# Changing a minibinder's side chains against a GreA/GreB domain

A tyrosine, the only aromatic residue in the binding site, sits on a helix of this target, a Gammaproteobacterial protein containing a transcription elongation factor GreA/GreB C-terminal domain. The starting binder was a 73-residue minibinder with two helices.

Target sequence: MRHPFFFRGRPIDYACVISRVENLAAGCGLTRAAINCTIRYLDLSSGKRQVITLTQPTEANPSAGLVSILSPLGAALLSSAEQEVVGVRILGMERKLRVLDVHR

Starting binder: DDEDEDDEEWDIDFDNLDPTQIKQAYIIAVLFKAEIKRNIKNFSKKERKLLQKQMRRIKRLIKRLRKKLKKLE

Backbone model:
């Protein structure tokens, strides 16, 4: 059995993710977050900075900073670029994250 | 399928893409397609209609990305 999926989006959430994948495929100038990218971001609510690496679901290990692309956080950061602000809903709470940099 | 999207959606310009970026987009699209398929029965009838639209979008994207990856071989 595959690793359990934690992201349960509404249909509109899937539309947003597909748009992000389309933007990644388009390659519009900036380095955009994808699998194996390390992303540093600022949580605008808490003021905390975090570093994560996006992974495939089977490679995820959140305690080591390896965040599944299918998780709420991973999906929200997909295709993000430096200086973008993205929204994510975690445990019913909306959080806004400012991407500080994206490294492959 | 293609005729429905020609007027609504401009083709993504894949000609300027990093080959690694195209491969990444393909892998991610396949993962999300599988996730939609796995979860579609858990949605209401109305929600399933919207997800079917998204399934068509992602299938088209996968097809385009596959063609591009083949071209890069």
């Amino acid at each position: 059995m595959r690793h359990p999926f934690f992201f349960r989006g509404r249909p509109i959430d899937y539309a947003c993710v597909i748009s992000r994948v389309e933007n990644l495929a388009a390659g519009c100038g900036l380095t955009r977050a994808a699998i194996n990218c390390t992303i540093r971001y600022l949580d605008l609510s808490s003021g905390k900075r975090q570093v994560i690496t996006l992974t495939q679901p089977t490679e995820a290990n959140p305690s080591a900073g390896l965040v599944s692309i299918l998780s709420p956080l991973g999906a929200a950061l997909l295709s993000s670029a430096e200086q973008e602000v993205v929204g994510v809903r975690i445990l019913g709470m909306e959080r806004k994250l400012r991407v500080l940099d994206v490294h492959r | 399928d293609d005729e429905d999207e020609d007027d609504e959606e401009w083709d993504i310009d894949f000609d300027n893409l990093d080959p690694t970026q195209i491969k990444q987009a393909y892998i991610i699209a396949v993962l999300f397609k599988a996730e939609i398929k796995r979860n579609i029965k858990n949605f209401s009838k109305k929600e399933r209609k919207l997800l079917q639209k998204q399934m068509r979008r992602i299938k088209r994207l996968i097809k385009r990305l596959r063609k591009k990856l083949k071209k890069l071989e």

All structures and outcomes here were computed by structure prediction, and none was measured in an experiment. Each mutant was made from the working design, the best so far, and compared with it. Changes always refer to binder residues.

At the start, the binder's first helix lay against the target's Tyr14, Leu24, Ala25, Ile35 and Ile69. Its second helix followed the target from Pro11 past Ile18 to Glu22.

## Arg38 to Phe

Changing Arg38 to Phe left predicted affinity about the same. Neither side chain made steady contact with the target from this first-helix position, which may explain why trading a charge for a ring mattered so little. Arg38 stayed.

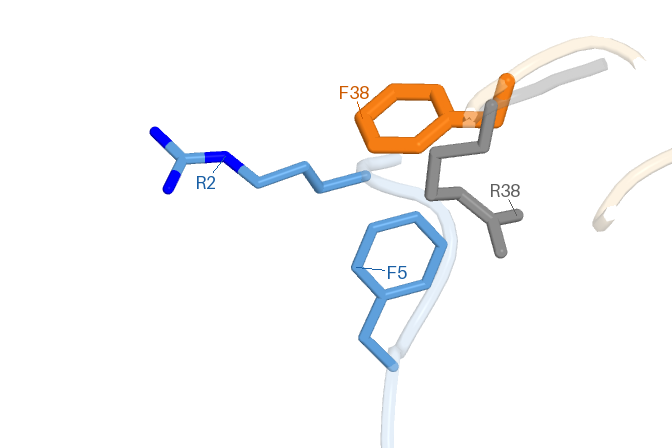
Arg38 to Phe, with the old side chain in gray, the new one in orange and the target's Arg2 and Phe5 in blue. These views use one predicted model apiece and draw its polar contacts as dashes; only those that persist from model to model count as bonds in the text.

## Gln24 to Asp and Glu47 to Asp

The mutant combining Gln24 to Asp with Glu47 to Asp was predicted to bind better. In the first helix, Gln24 had touched the target's Ala34 and Ile35 and hydrogen-bonded to the Ile35 backbone. Asp24 kept only Ala34 of these but formed a salt bridge with the target's Arg104. In the second helix, Asp47 rested on the target's Pro11 as Glu47 had. The new charge pair was a plausible source of the gain, though it was not tested alone. Both changes entered the working design.

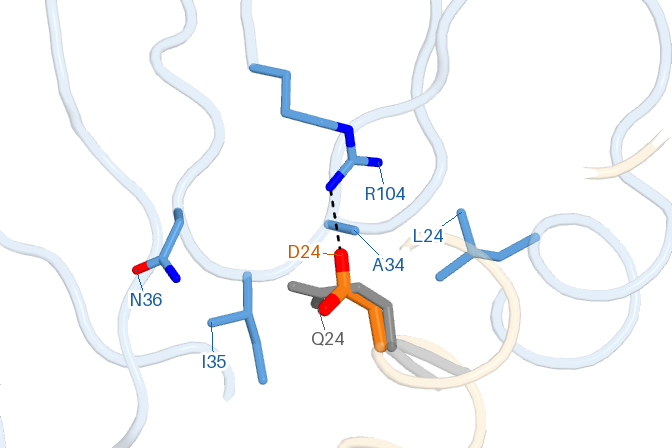
Gln24 to Asp, with the target's Ala34, Ile35 and Arg104.

## Phe43 to Ala

With Phe43 changed to Ala, predicted affinity rose sharply. The ring, in the loop between the helices, had only grazed the target's Gly9, Pro11 and Tyr14, and Ala43 made no steady contact. Although a few contacts elsewhere disappeared, the binder's Phe32 and Glu35 now packed against the target's Tyr14, and its Asn39 hydrogen-bonded to it. Removing the ring may have let the first helix settle around the tyrosine. Ala43 was carried forward.

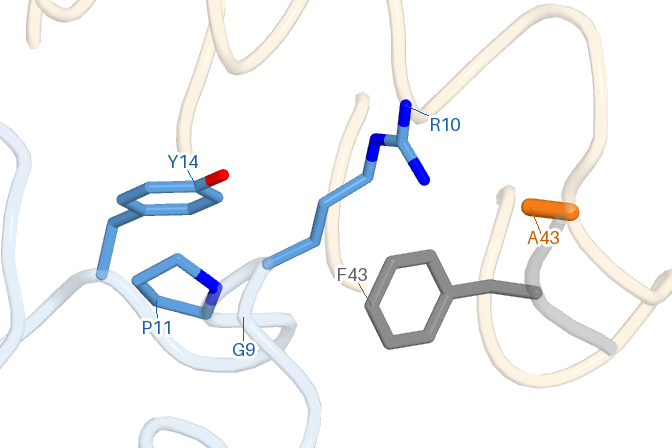
Phe43 to Ala, with the target's Gly9, Pro11 and Tyr14.

## Leu31 to Val, Phe32 to Gln and Leu65 to Tyr

Together, Leu31 to Val, Phe32 to Gln and Leu65 to Tyr were strongly disfavored by the calculation, which found no reliable binding pose. Leu31 had touched the target's Pro57, while Leu65 had only brushed its Ala25. Phe32 had covered the target's Tyr14, Val17, Ile69 and Leu70, a largely hydrophobic patch that a polar amide might suit poorly. No single change could be blamed, and none was kept.

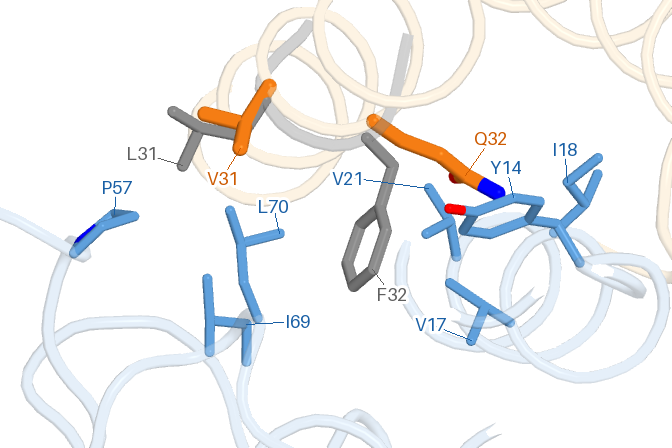
Phe32 to Gln and Leu31 to Val, laid onto the earlier pose near the target's Tyr14, Val17, Pro57 and Ile69.

## Asp24 to Asn, Leu31 to Ile and Phe32 to Leu

Predicted affinity decreased for Asp24 to Asn, Leu31 to Ile and Phe32 to Leu. Neutral Asn24 lost the salt bridge to the target's Arg104. Ile31 still met the target's Pro57, while Leu32 gave up the target's Ile69 and Leu70 and gained Ile18. The missing charge may have contributed, and the mutant was set aside.

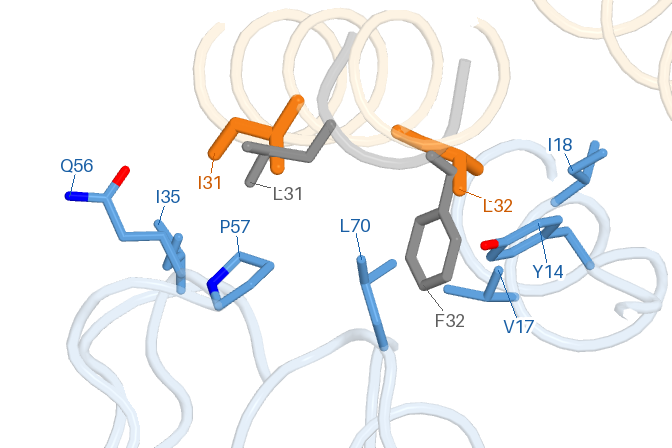
Phe32 to Leu and Leu31 to Ile, with the target's Tyr14, Val17, Ile18 and Pro57.

## Gln21 to Glu, Ile22 to Val and Asp47 to Glu

Gln21 to Glu, Ile22 to Val and Asp47 to Glu had a large negative predicted effect. Early in the first helix, Glu21 gained a salt bridge to the target's Arg104, but the shorter Val22 nearly lost touch with the target's Ala25. Position 47 had no steady contact before or after. An added salt bridge thus guaranteed nothing, and all three changes were dropped.

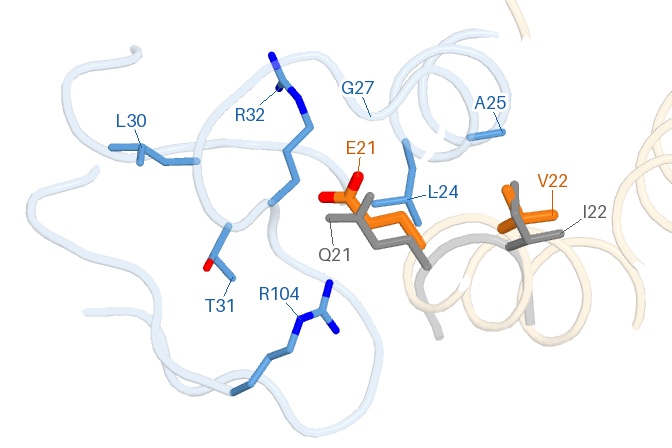
Gln21 to Glu and Ile22 to Val, with the target's Leu24, Ala25 and Arg104.

## Ile28 to Ala, Phe32 to Val and Ile36 to Met

The calculation favored Ile28 to Ala, Phe32 to Val and Ile36 to Met, all in the first helix. Ile28 had reached the target's Ala34, Ile35 and Leu78, whereas Ala28 sat on its Val21. Val32 met the target's Val17 and Ile18, releasing Tyr14, Ile69 and Leu70, and Met36 preserved the contact Ile36 had made with Tyr14. The binder's Asp47 and Leu51 also gained the target's Pro11. Smaller side chains may have fitted the target's helix more snugly, though the credit belonged to the set. This mutant became the working design.

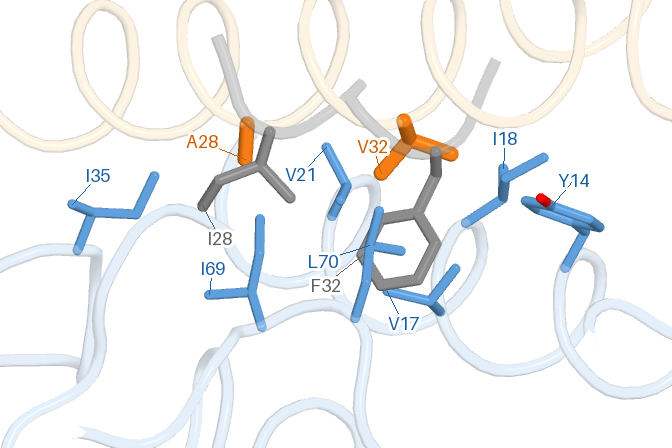
Phe32 to Val and Ile28 to Ala, with the target's Val17, Ile18, Val21 and Ile35.

## Gln21 to Glu and Arg57 to Tyr

Pairing Gln21 to Glu with Arg57 to Tyr made predicted affinity fall steeply, leaving no trustworthy pose. Gln21 had hydrogen-bonded to the backbone of the target's Leu30. In the second helix, Arg57 had lain on the target's Ile18 and paired with its Glu22. Glutamate lacks glutamine's hydrogen-bond donor and tyrosine lacks arginine's charge, so either could have mattered. Neither was retained.

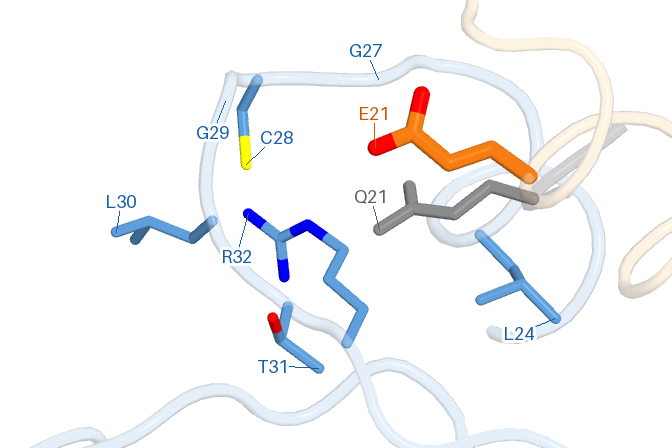
Gln21 to Glu, with the target's Leu24, Gly27 and Leu30.

## Ala28 to Val, Leu31 to Val and Arg57 to Lys

A mutant carrying Ala28 to Val, Leu31 to Val and Arg57 to Lys was predicted to bind worse. Both valines added contacts, including with the target's Ile35. However, Lys57 failed to keep the salt bridge with the target's Glu22, and the second helix slipped from the target's Pro11 toward Ile12 and Asp13. The extra packing apparently did not compensate, so the working design stood.

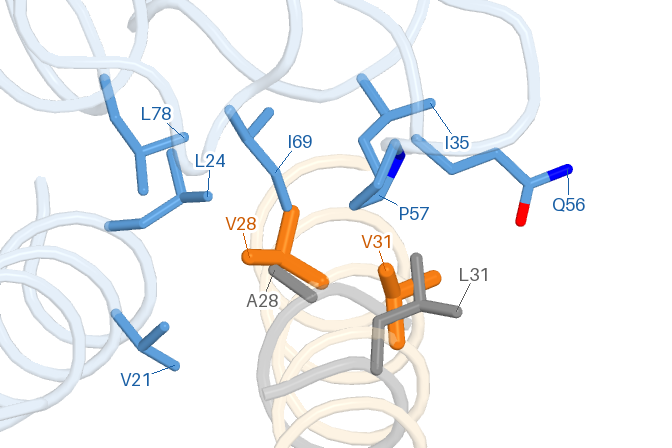
Ala28 to Val and Leu31 to Val, with the target's Val21, Ile35, Gln56 and Leu78.

## Leu17 to Val, Asn39 to Lys and Leu65 to Phe

The predicted effect of Leu17 to Val, Asn39 to Lys and Leu65 to Phe was negative. Loop position 17 remained marginal to the interface. Lys39 leaned on the target's Tyr14 without the hydrogen bond Asn39 had made. Phe65 reached the target's Val21 and Ala25, but the binder's Ala28 and Leu61 lost Val21, perhaps displaced by the ring. These changes were discarded.

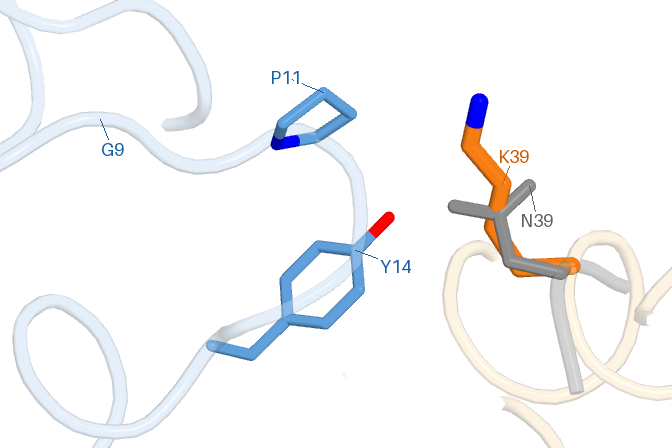
Asn39 to Lys, with the target's Gly9, Pro11 and Tyr14.

## Asp47 to Ala

Asp47 to Ala lowered predicted affinity. Alanine no longer touched the target's Pro11, and the binder's Leu50 and Leu51 lost it too. Aspartate may have helped position this end of the second helix, although it formed no salt bridge with the target. Asp47 remained.

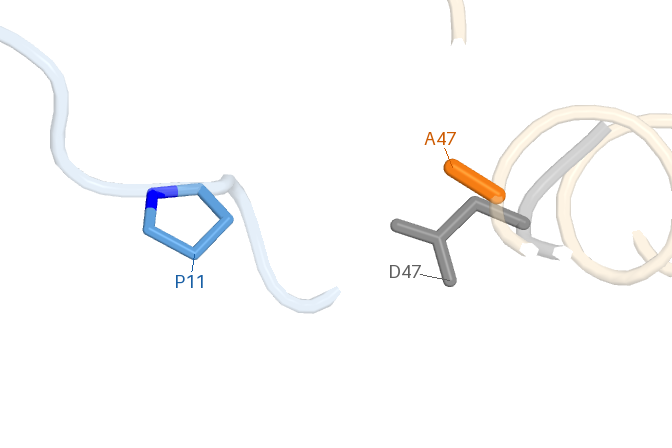
Asp47 to Ala, with the target's Pro11.

## Ile58 to Tyr

The Ile58 to Tyr mutant was predicted to bind far worse, and its pose was uncertain. Ile58 had nestled against the target's Ile18 from the second helix. A bulky ring with a hydroxyl probably did not fit that aliphatic contact, so isoleucine stayed.

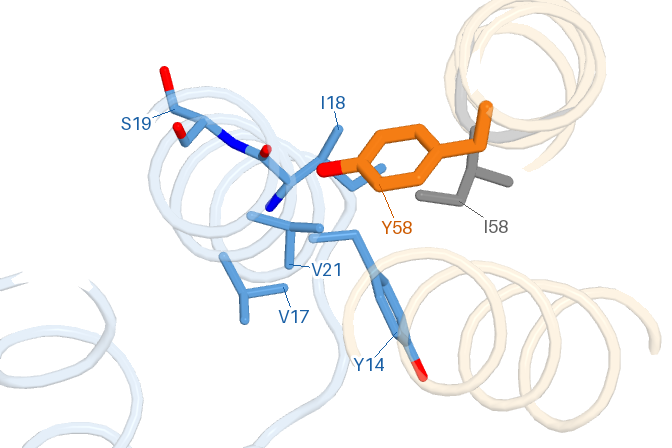
Ile58 to Tyr, laid onto the earlier pose near the target's Val17, Ile18 and Val21.

## Val32 to Ile, Asp47 to Val and Arg57 to Ile

Predicted affinity decreased greatly with Val32 to Ile, Asp47 to Val and Arg57 to Ile. Ile32 traded the target's Ile18 for Tyr14, and Val47 moved from the target's Pro11 to Ile12. Ile57 could not form the salt bridge and scarcely reached the target's Ile18 and Glu22. The second helix seemed loosened at two separate points, and the mutant was not pursued.

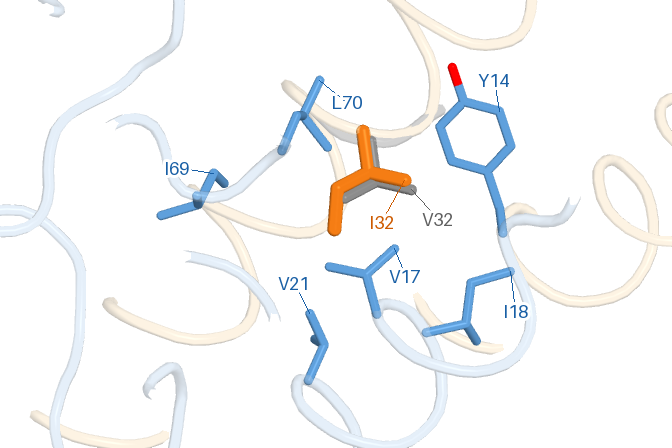
Val32 to Ile, with the target's Tyr14, Val17 and Ile18.

## Leu51 to Ile and Leu61 to Met

The calculation strongly disfavored Leu51 to Ile with Leu61 to Met. Leu51 had spanned the target's Pro11 and Tyr14, but Ile51 held only Tyr14, and the binder's Asp47 and Leu50 also left Pro11. Met61 kept the target's Val21 and Glu22 and added Ile18. Isoleucine's branching near the backbone may have fitted poorly, though the contacts hardly explained so large a drop. Both leucines stayed.

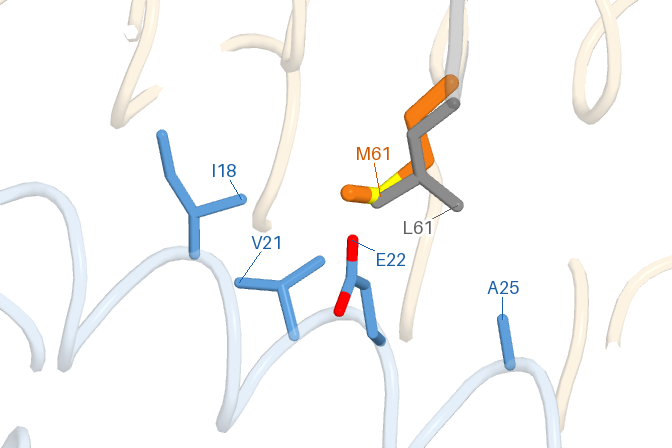
Leu61 to Met, with the target's Ile18, Val21 and Glu22.

## Leu51 to Ala

When Leu51 alone was changed to Ala, predicted affinity fell. Alanine kept the target's Pro11 but lost Tyr14, the reverse of isoleucine. Leucine appeared to have the reach and shape to touch both rings, and it was retained.

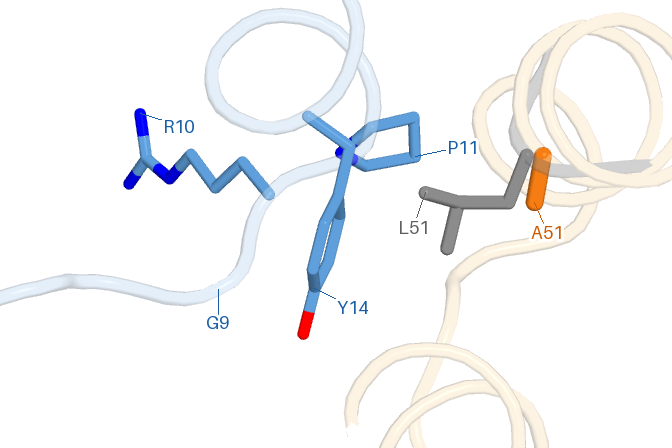
Leu51 to Ala, with the target's Pro11 and Tyr14.

## Ala29 to Leu, Leu31 to Thr and Met36 to Asn

Ala29 to Leu, Leu31 to Thr and Met36 to Asn gave a mutant predicted to bind much worse, with no dependable pose. Ala29 had skimmed the target's Val21, Leu31 had met its Gln56, and Met36 its Tyr14. Crowding at the first position or added polarity at the others could have been responsible. None was adopted.

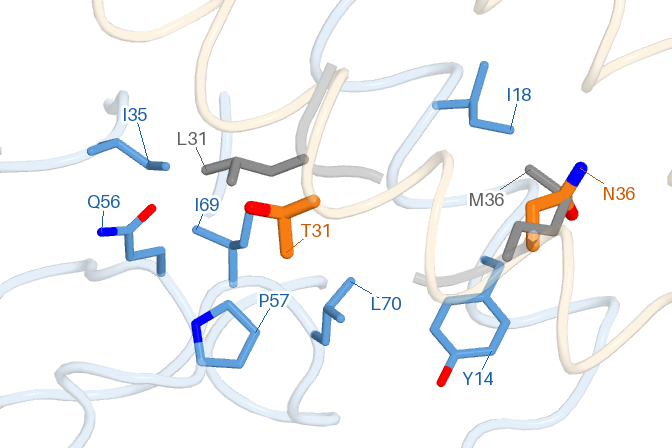
Leu31 to Thr and Met36 to Asn, with the target's Tyr14, Gln56 and Pro57.

## Ala29 to Glu, Leu31 to Ala and Arg57 to Val

For Ala29 to Glu, Leu31 to Ala and Arg57 to Val, the predicted effect was strongly negative, and the binder could not be placed with confidence. The changes put an acid near the target's hydrophobic Val21, shortened the side chain facing its Gln56 and removed the partner of its Glu22. Their separate costs were unknown, and the working design was unchanged.

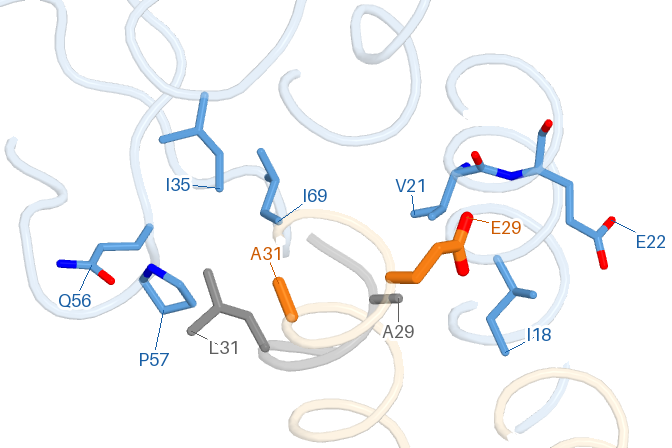
Leu31 to Ala and Ala29 to Glu, laid onto the earlier pose near the target's Val21, Glu22 and Gln56.

## Asp1 to Ser, Thr20 to Glu and Leu31 to Ile

Predicted affinity held roughly steady with Asp1 to Ser, Thr20 to Glu and Leu31 to Ile. Position 1 had no lasting target contact either way. Glu20 formed a salt bridge with the target's Arg104, and Ile31 touched its Pro57 as well as Gln56, but the second helix lost the target's Pro11. Gains and losses may have cancelled, and the changes were not kept.

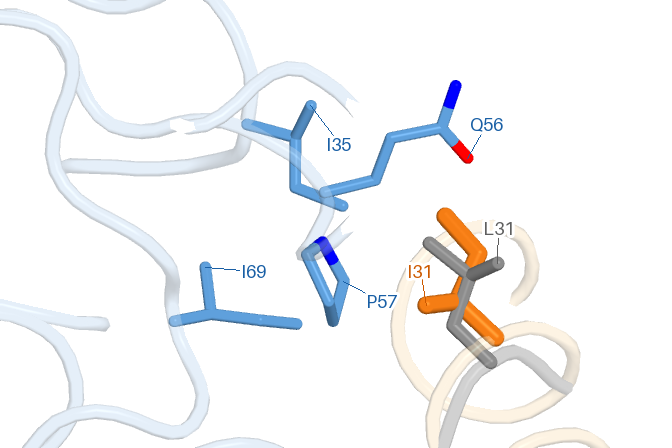
Leu31 to Ile, with the target's Gln56 and Pro57.

## The resulting design

The best design overall carried Gln24 to Asp, Ile28 to Ala, Phe32 to Val, Ile36 to Met, Phe43 to Ala and Glu47 to Asp. It was predicted to bind far better than the starting binder, with a confidently modelled interface.

Final binder: DDEDEDDEEWDIDFDNLDPTQIKDAYIAAVLVKAEMKRNIKNASKKDRKLLQKQMRRIKRLIKRLRKKLKKLE

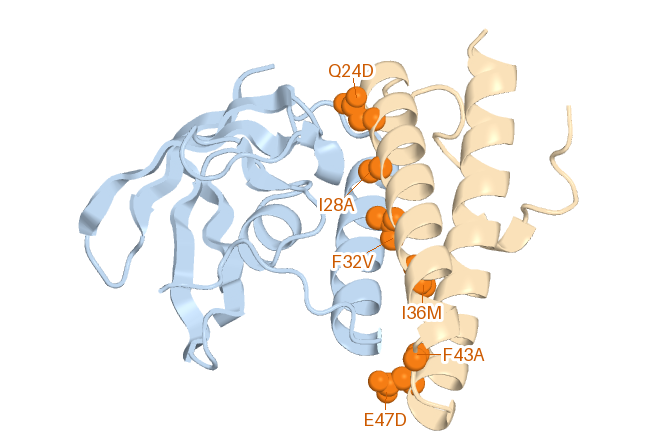
The final complex, with the target in pale blue, the binder in pale orange and side chains that differ from the start as orange spheres.

## What this target wants from a binder

The predictions favored surrounding the target's Tyr14 with the binder's Glu35, Met36 and Leu51, plus a hydrogen bond from Asn39, while keeping loop position 43 small. Along the target's Val17, Ile18 and Val21, they favored aliphatic side chains: small Ala28 and Val32 on the first helix, and Ile58 and Leu61 on the second. The binder's Asp47, Leu50 and Leu51 covered the target's Pro11.

Two charge pairs completed the favored interface, the binder's Asp24 with the target's Arg104 and the binder's Arg57 with the target's Glu22. Every mutant replacing either binder residue was predicted to bind worse, though always alongside other changes. Further acids reaching Arg104 brought no net gain in the combinations tried.

Single changes gave the clearest things to avoid: phenylalanine at 43, tyrosine at 58, and alanine at 47 or 51. Combined changes argued more tentatively against glutamate at 21, larger residues at 29, and polar ones at 31, 32 or 36. Across the site, the predictions appeared to favor a close fit over added bulk or extra contacts.